# Mutating an antibody against a winged helix-turn-helix protein

The target is an ArnR1-like winged helix-turn-helix domain-containing protein, and the sequence used here may be a single domain of it.

Target sequence: MVLNSSQKLIVYALSEFYNSLNQPLTEKPVHVRTSKITFIELLETAMIISAHKRALYKNIEFLEQQKYITYRNHMIAFTAKGLKELAKINKEIECYHALKQYFQTIEKPKRKLQTVMRE

The site is mostly helical, with adjoining loops. The binder is an antibody Fv, whose VH and VL chains are each numbered sequentially.

Starting design: VH: QVQLVESGGGVVQPGRSLRLSCAASGFTLSDYVMHWVRQAPGKGLEWVAVMGFDESEKDYVDSVKGRFTISRDNSKNTLYLQMNRLRAEDTAVYYCARLNLFEPLSKERKPYYGKDVWGQGTTVTVSS VL: DIQMTQSPSSLSASVGDRVTITCRASQGISKFLGWYQQKPGKAPKRLIYAASKLASGVPSRFSGSGSGTEFTLTISSVQPEDFVTYYCLQYLTYPLTFGGGTKVEIK

Co-folded model of the target and the binder:
């Protein structure tokens, strides 16, 4: 099963939420002691592109049903499957970073700004 | 403008029920996480209940679980608090609130971010 | 549930004084803490969110600091309109919990 872009963003956002509350995920899983309502409110508010709020709920339910995350006793946690998917997402992010850094090390050509009418 | 108006408070005997209403204007209730907050006479603020974006996502302070039910009627843009088996300790001013707990990260969304919005409160008195 | 211990419960100050109010959480809440002001007979109003960020329209004499379990609201130079009650609120997880409140009184 391949996650869509919105689902990947939710998985990644949960990892960053973990980081903001507790220790890094690199050693042991830590419990995120937060409510589903809190996490969804954070996601809806933080995203640049306005997403339909029911779509966020549906994507959270999908991730739970497909066993990427669990929700028990007001706690959201990654499963082993969720952590594997997070590792893939982080690898993709590292690839984008590497590309950006590579082109930042190339000396930019000297150029004058051109005034261009664009529509 | 953006406004919340509570109604439905009153004086009731222990064991009775009341339904509080919170009419919203200037915004769509279902676009926001909504709360009930109460304040007993001479006491501090106590959070009571939340309605998430999805009507199935609700939570309550332990002292009211099983007795109070938060609900929303989108066609009337109105939030409700059904209060059953009322006790003397439920005596308070009840506020409906849009707390807006999280700020948007993007500058594009910040102009649409509203302040916290509170109603004027409605008083519930439970006494014999 | 997360308990919020707010201190002091009341304090006296003169106009121009620096006022400090403290909240302690029973467990770590990162920066998910707000400060609210309430005038008698009125609904509360948010002053600070995310522990240290000033809400829109709030005077710059108000500031917040802290993370984790210890949080402070500071009024750098108290004005006549500031002699009211203040509450902290943790919003990391439900149930949301307020501190017990601090009444700031004129000396």
């Amino acid at each position: 099963m391949v996650l869509n872009s919105s689902q990947k963003l939710i998985v990644y956002a949960l990892s960053e939420f973990y980081n903001s509350l507790n220790q890094p995920l690199t050693e042991k899983p830590v419990h995120v002691r937060t409510s589903k309502i809190t996490f969804i409110e954070l996601l809806e508010t933080a995203m640049i592109i306005s997403a339909h709020k029911r779509a966020l709920y549906k994507n959270i339910e999908f991730l739970e049903q497909q066993k990427y995350i669990t929700y028990r006793n007001h706690m959201i946690a990654f499963t082993a499957k969720g952590l594997k998917e997070l590792a893939k997402i982080n690898k993709e992010i590292e690839c984008y970073h590497a590309l950006k850094q590579y082109f930042q090390t190339i000396e930019k050509p000297k150029r004058k700004l051109q005034t261009v009418m664009r529509e | 403008q953006v406004q919340l108006v509570e109604s439905g408070g009153g004086v009731v005997q222990p064991g009775r029920s009341l339904r509080l209403s919170c009419a919203a204007s200037g915004f769509t209730l279902s676009d926001y996480v909504m709360h009930w907050v109460r304040q007993a006479p001479g006491k501090g603020l106590e959070w009571v209940a939340v309605m998430g974006f999805d009507e199935s996502e609700k939570d309550y302070v332990d002292s009211v679980k099983g007795r109070f039910t938060i609900s929303r009627d989108n066609s009337k843009n109105t939030l409700y608090l059904q209060m059953n088996r009322l006790r003397a300790e439920d005596t308070a001013v009840y506020y409906c609130a849009r707390l807006n707990l999280f700020e948007p990260l993007s500058k594009e969304r910040k102009p649409y971010y509203g302040k916290d919005v509170w109603g004027q409160g409605t008083t519930v008195t439970v006494s014999s | 549930d997360i308990q919020m211990t707010q201190s002091p419960s009341s304090l006296s100050a003169s106009v121009g004084d620096r006022v400090t109010i403290t909240c302690r959480a029973s467990q770590g809440i990162s920066k998910f803490l707000g400060w609210y002001q309430q005038k008698p007979g009125k609904a509360p109003k948010r002053l600070i969110y995310a522990a240290s960020k000033l809400a829109s329209g709030v005077p710059s004499r108000f500031s917040g600091s802290g993370s984790g379990t210890e949080f402070t609201l500071t009024i750098s130079s108290v004005q006549p309109e500031d002699f009211v009650t203040y509450y902290c609120l943790q919003y990391l997880t439900y149930p949301l919990t307020f501190g017990g409140g601090t009444k700031v009184e004129i000396k």

On the target, a loop ending at S35 leads into a helix that presents I37, T38, E41, L42, E44 and T45. The starting VH covers much of this helix and reaches target K53 and Y57, while VL meets the start of the helix and a patch formed by target F17, S20 and L21.

All structures and binding effects described here are computed, and none has been measured in a laboratory. Each round makes a mutation in the running best, initially the starting design, and is compared with it.

## Round 1

Q: What does VL Y94R, in CDR-L3, do to the design?

A: Predicted affinity falls sharply. The tyrosine rests against target S35 and I37, with a backbone hydrogen bond to S35. The arginine variant cannot be placed reliably on the target, so its contacts are unknown. A long, positive side chain may be a poor match for the start of a helix, where backbone NH groups create a partial positive charge. Tyrosine stays.

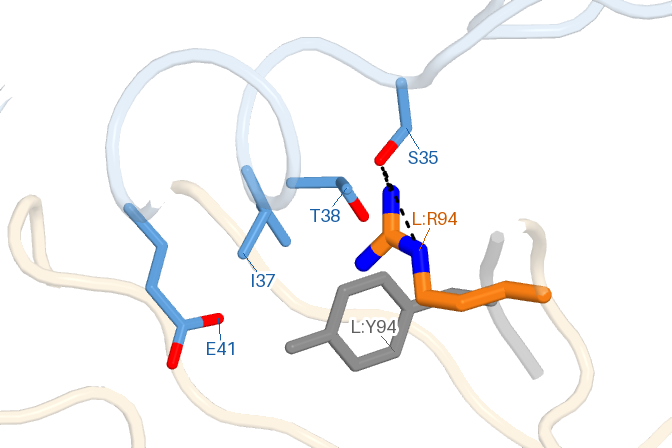
VL Y94R beside target S35, I37, T38 and E41, with the old side chain in gray, the new one in orange and target residues in blue. These views use one predicted model apiece and draw its polar contacts as dashes; only those that persist from model to model count as bonds in the text.

## Round 2

Q: How does VH F102L, in CDR-H3, fare?

A: The variant is expected to be a weaker binder. Phenylalanine lies along the target helix, across T38, E41, L42 and T45, whereas the leucine variant has no dependable binding geometry. Both residues are hydrophobic, which suggests that the broad, flat ring supplies a fit that greasiness alone cannot. The mutation is dropped.

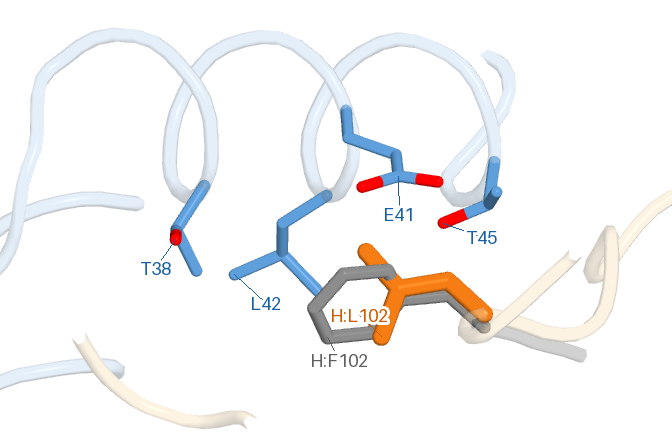
VH F102L with target T38, E41, L42 and T45.

## Round 3

Q: What follows from VH R109H, further along CDR-H3?

A: Predicted affinity hardly moves. Arginine forms a salt bridge with target E44, hydrogen-bonds to its backbone and leans on target M47. The shorter histidine holds no lasting contact. Elsewhere, VH Y113 meets target T45 and VL F32 leaves target L21. The salt bridge may be worth little, as is common where water competes for charged groups. The running best keeps arginine.

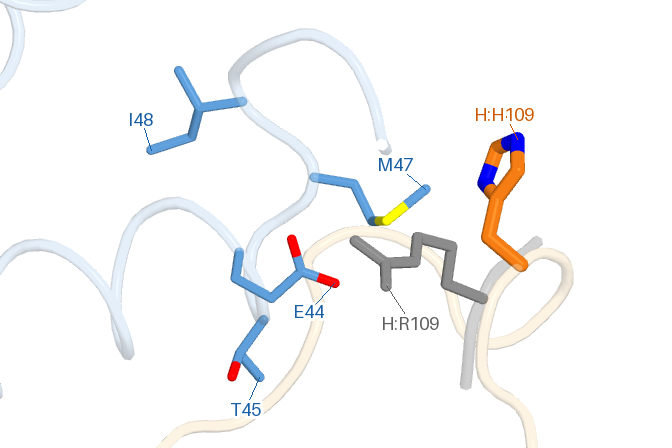
VH R109H near target E44, T45, M47 and I48.

## Round 4

Q: VL F32I replaces a ring in CDR-L1 with a branched side chain. What happens?

A: The mutation is predicted to be harmless, though it brings no gain. Phenylalanine sits against target F17 and L21, while isoleucine only grazes L21. This ring seems dispensable, perhaps because VL L92 covers the same hydrophobic pair. The change is not carried forward.

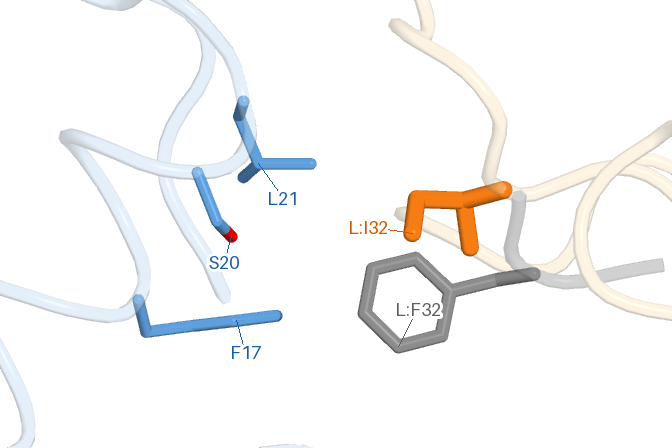
VL F32I facing target F17, S20 and L21.

## Round 5

Q: What is the effect of reversing a CDR-H3 charge with VH R109D?

A: The modelled interface is about as good as before. Aspartate retains contact with target M47 but loses arginine's salt bridge and hydrogen bond to target E44. If that charge pair were important, putting an acid here should be costly, so the result suggests that it is peripheral. Arginine remains.

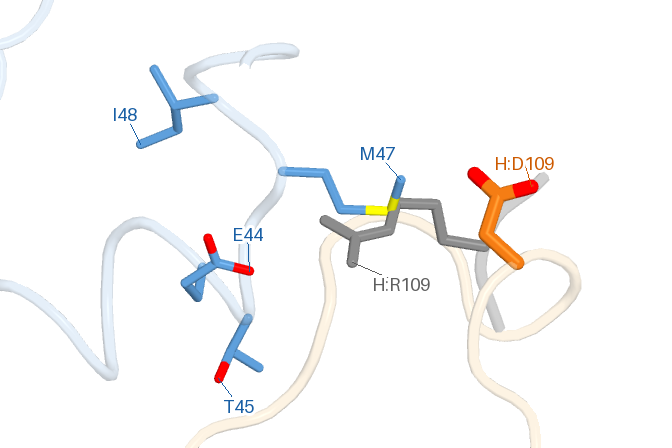
VH R109D alongside target E44, T45, M47 and I48.

## Round 6

Q: How does the design respond to an aromatic residue at the same position, VH R109Y?

A: Predicted affinity is essentially unchanged. Tyrosine gives up the bonds to target E44 and only brushes target M47. Other contacts shift: VH K110 pairs with target E44, VH L105 reaches target I48, and VH E57 hydrogen-bonds to target Y57. Meanwhile, VH P104 leaves target T45 and VL F32 leaves target L21. These gains and losses may cancel, and the running best is unaltered.

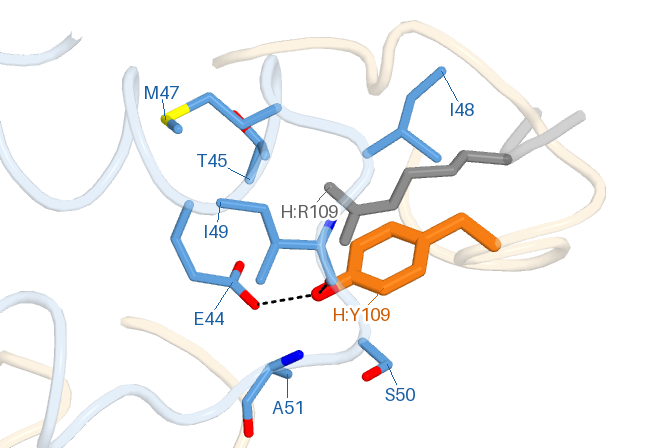
VH R109Y with nearby target residues including E44, T45, M47 and I48.

## Round 7

Q: What comes of enlarging a CDR-L1 side chain with VL S30Y?

A: The variant is expected to bind about as well as the running best. Serine hydrogen-bonds to the backbone of target S20 and touches target L21. Despite its size, tyrosine merely skims L21, and VH P104 loses contact with target T45. The extra bulk apparently finds no pocket to fill, and serine's bond seems to count for little. Serine is retained.

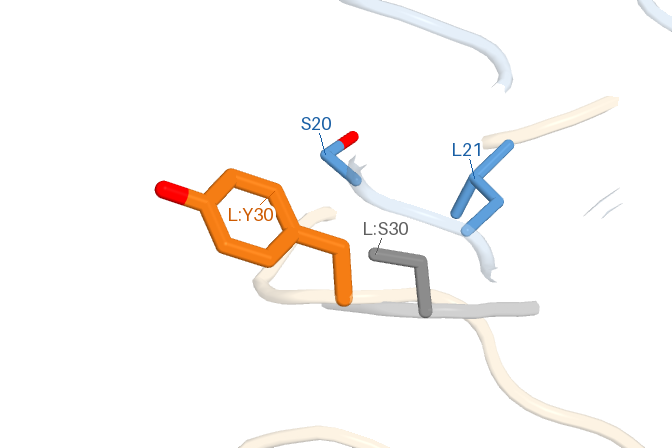
VL S30Y next to target S20 and L21.

## Round 8

Q: VH L101R puts a positive charge into CDR-H3. What is the result?

A: Predicted affinity rises. Leucine scarcely reaches target E41, but arginine makes both a salt bridge and a backbone hydrogen bond with it. Arginine also hydrogen-bonds to target T38 and lies against both residues, while VH E57 loses its packing against target Y57.

The likely reason for the gain is that a long, positive hydrogen-bond donor complements an acid and a hydroxyl, which leucine cannot do. VH L101R enters the running best.

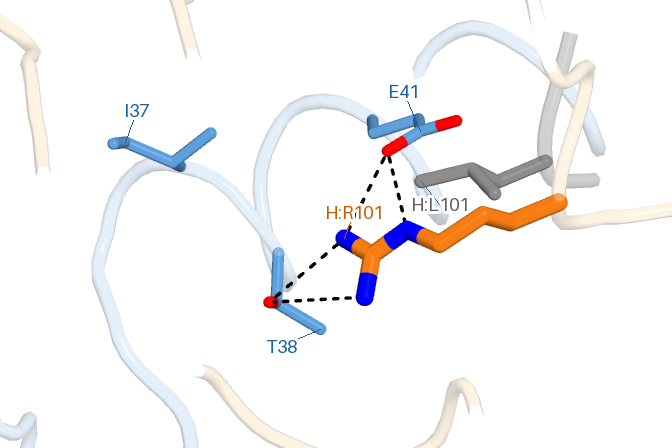
VH L101R with target I37, T38 and E41.

## Round 9

Q: What does the neighbouring CDR-H3 mutation VH F102S do?

A: It is predicted to be very harmful. The phenylalanine ring spans target T38, E41, L42 and T45, and with serine no trustworthy arrangement of the complex emerges. A small polar side chain probably leaves this stretch of helix uncovered. Phenylalanine stays.

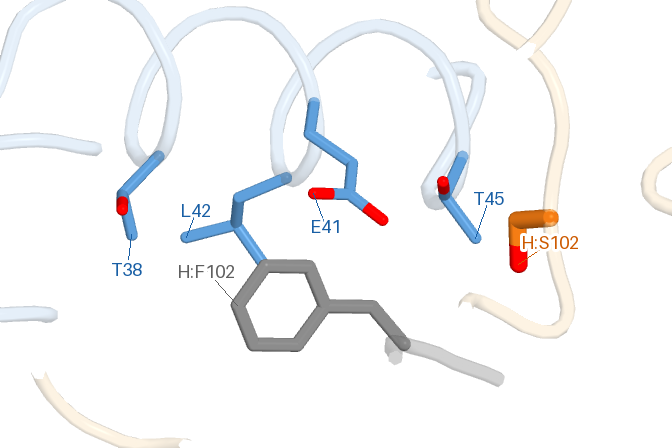
VH F102S, with the variant laid onto the earlier design's pose, beside target T38, E41, L42 and T45.

## Round 10

Q: How does VH F102I compare with the running best?

A: The modelled interface deteriorates severely. Phenylalanine has a defined seat on target T38, E41, L42 and T45, while the isoleucine variant's placement is too uncertain to assign contacts. Isoleucine is hydrophobic, but it is smaller and branches close to the backbone, so it presumably cannot reproduce the ring's reach and flat face. It is discarded.

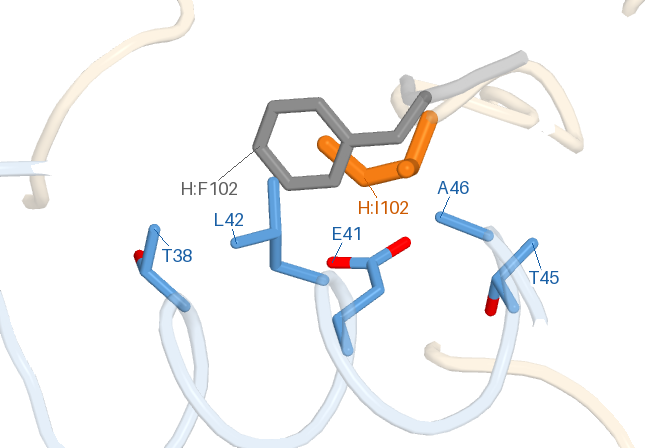
VH F102I near target T38, E41, L42, T45 and A46.

## Round 11

Q: What happens when VL Y94E places an acid in CDR-L3?

A: The modelled interface improves. In the running best, tyrosine only rests on target I37. Glutamate trades this for hydrogen bonds to target S35 and T38. In addition, VL T93 bonds to the backbone of target R33 and VH E57 returns to target Y57, although VH R101 loses its backbone bond to target E41.

A carboxylate can accept hydrogen bonds from both hydroxyls, and its charge plausibly suits the start of the helix. That reading also fits arginine's poor result in round 1. VL Y94E is carried forward.

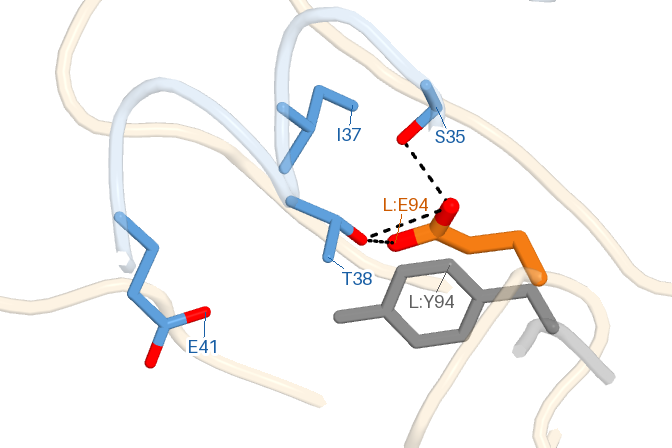
VL Y94E beside target S35, I37, T38 and E41.

## Round 12

Q: VL L92V shortens a hydrophobic side chain in CDR-L3. How does it fare?

A: This variant is expected to be a stronger binder. Leucine touches target F17, L21 and V32, and valine keeps F17 and L21. Elsewhere, VH E57 gains a hydrogen bond to target Y57, VL S30 settles against target S20, and VH R109 moves its hydrogen bond from the backbone of target E44 to that of M47.

The local contacts do not explain the gain, though the smaller side chain may let the whole Fv sit more comfortably. VL L92V joins the running best.

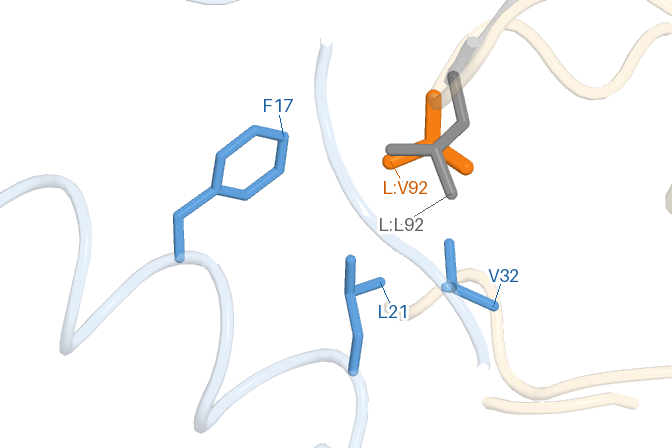
VL L92V facing target F17, L21 and V32.

## Round 13

Q: What is the effect of VL S52D, in CDR-L2?

A: Predicted affinity stays level. Neither serine nor aspartate makes a persistent contact with the target, so the new charge is probably too distant to matter. The hydrogen bond from VH R109 switches back from the backbone of target M47 to that of E44. The mutation is not kept.

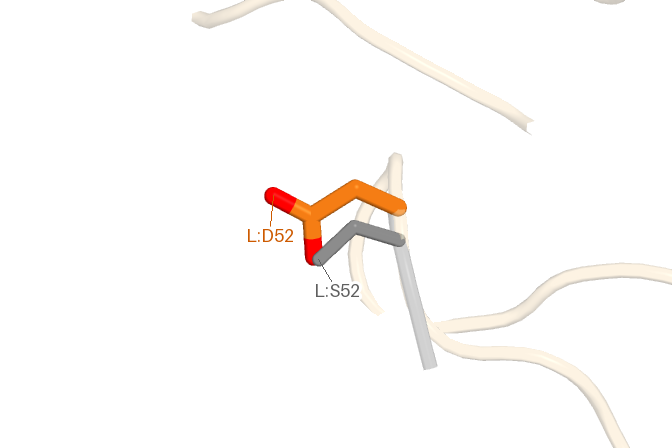
VL S52D, with no target residue close enough to be drawn.

## Round 14

Q: What follows when VL S30G removes a side chain from CDR-L1?

A: The change is predicted to be neutral. Serine now rests against target S20, while glycine has only glancing contact with S20 and L21. VH R109 exchanges its bond to the backbone of target M47 for a bond to the backbone of E44 and a salt bridge with that residue. With glycine and tyrosine both tolerated, VL position 30 appears to contribute little. Serine stays.

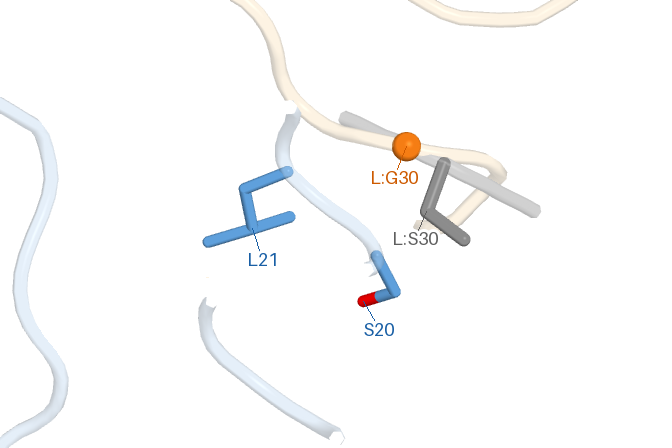
VL S30G next to target S20 and L21.

## Round 15

Q: How does the design respond to VL E94H, in CDR-L3?

A: Predicted affinity falls. Like glutamate, histidine hydrogen-bonds to target S35 and T38. It also presses against target S35 and I37, and VL V92 gains a backbone hydrogen bond to target T34, so the contacts alone do not account for the loss. Charge may: histidine and tyrosine are largely neutral and arginine is positive, leaving glutamate as the only negative partner tried at this position. Glutamate is retained.

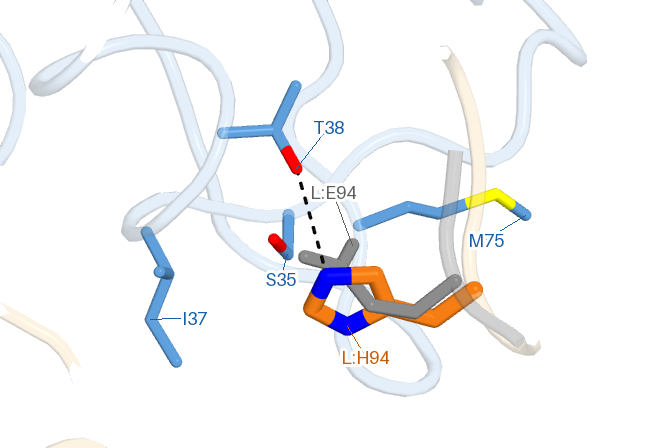
VL E94H with target S35, I37, T38 and M75.

## Round 16

Q: What does VH F102L do in the present running best?

A: The variant is expected to be a much weaker binder. Phenylalanine covers target T38, E41 and L42 and has a backbone hydrogen bond to target T45. Leucine touches E41, L42 and T45 but loses both that bond and the T38 contact. Its neighbour VH R101 also stops packing against T38, which suggests that the ring both covers the helix and helps position the arginine. Phenylalanine is kept.

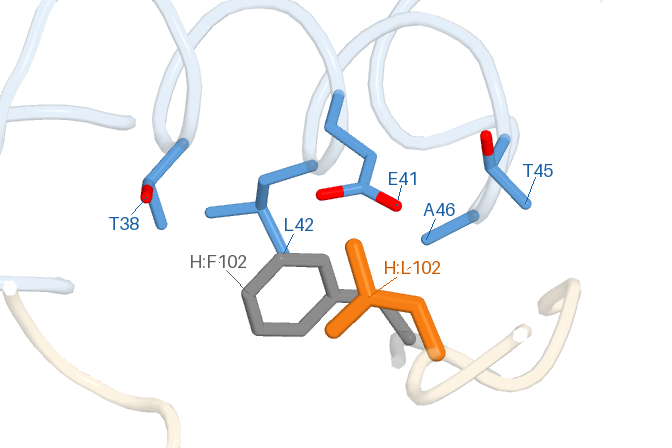
VH F102L alongside target T38, E41, L42, T45 and A46.

## What this target wants from a binder

The overall best design is VH L101R + VL Y94E + VL L92V. Its predicted affinity is far above that of the starting design, and its interface is modelled with confidence.

Final design: VH: QVQLVESGGGVVQPGRSLRLSCAASGFTLSDYVMHWVRQAPGKGLEWVAVMGFDESEKDYVDSVKGRFTISRDNSKNTLYLQMNRLRAEDTAVYYCARLNRFEPLSKERKPYYGKDVWGQGTTVTVSS VL: DIQMTQSPSSLSASVGDRVTITCRASQGISKFLGWYQQKPGKAPKRLIYAASKLASGVPSRFSGSGSGTEFTLTISSVQPEDFVTYYCLQYVTEPLTFGGGTKVEIK

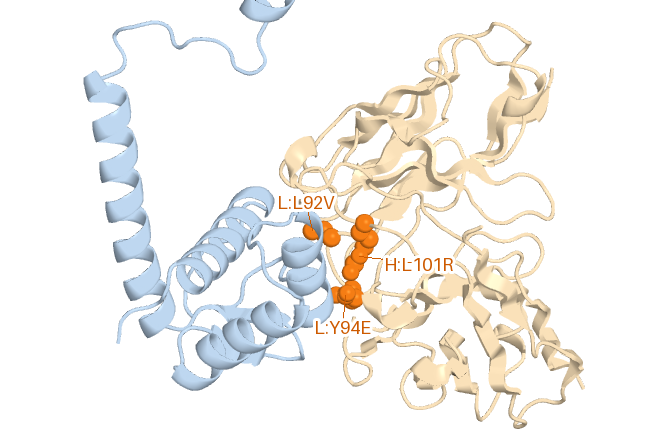
The whole final complex, with the target in pale blue, the binder in pale orange and the side chains that differ from the start as orange spheres.

The predictions favor a binder that grips the target from S35 to T45 with CDR-H3 and CDR-L3. At VH 101 they favor arginine, paired with target E41 and T38, and at VH 102 a phenylalanine ring lying along the helix. At VL 94 they favor glutamate, bonded to target S35 and T38, and at VL 92 the compact valine over leucine against target F17 and L21. VH D31, V33, V50, F53, D54 and E57 extend the modelled interface across the helix to target K53 and Y57, but no round tests their preferences.

The predictions argue against smaller aliphatic or polar side chains at VH 102, and against giving up the acid at VL 94, especially for arginine. The mutations tried at VH 109 and at VL 30, 32 and 52 leave predicted affinity about the same, even when a salt bridge disappears. On this target, the predictions favor matching shape and charge around T38 and E41 over simply accumulating contacts.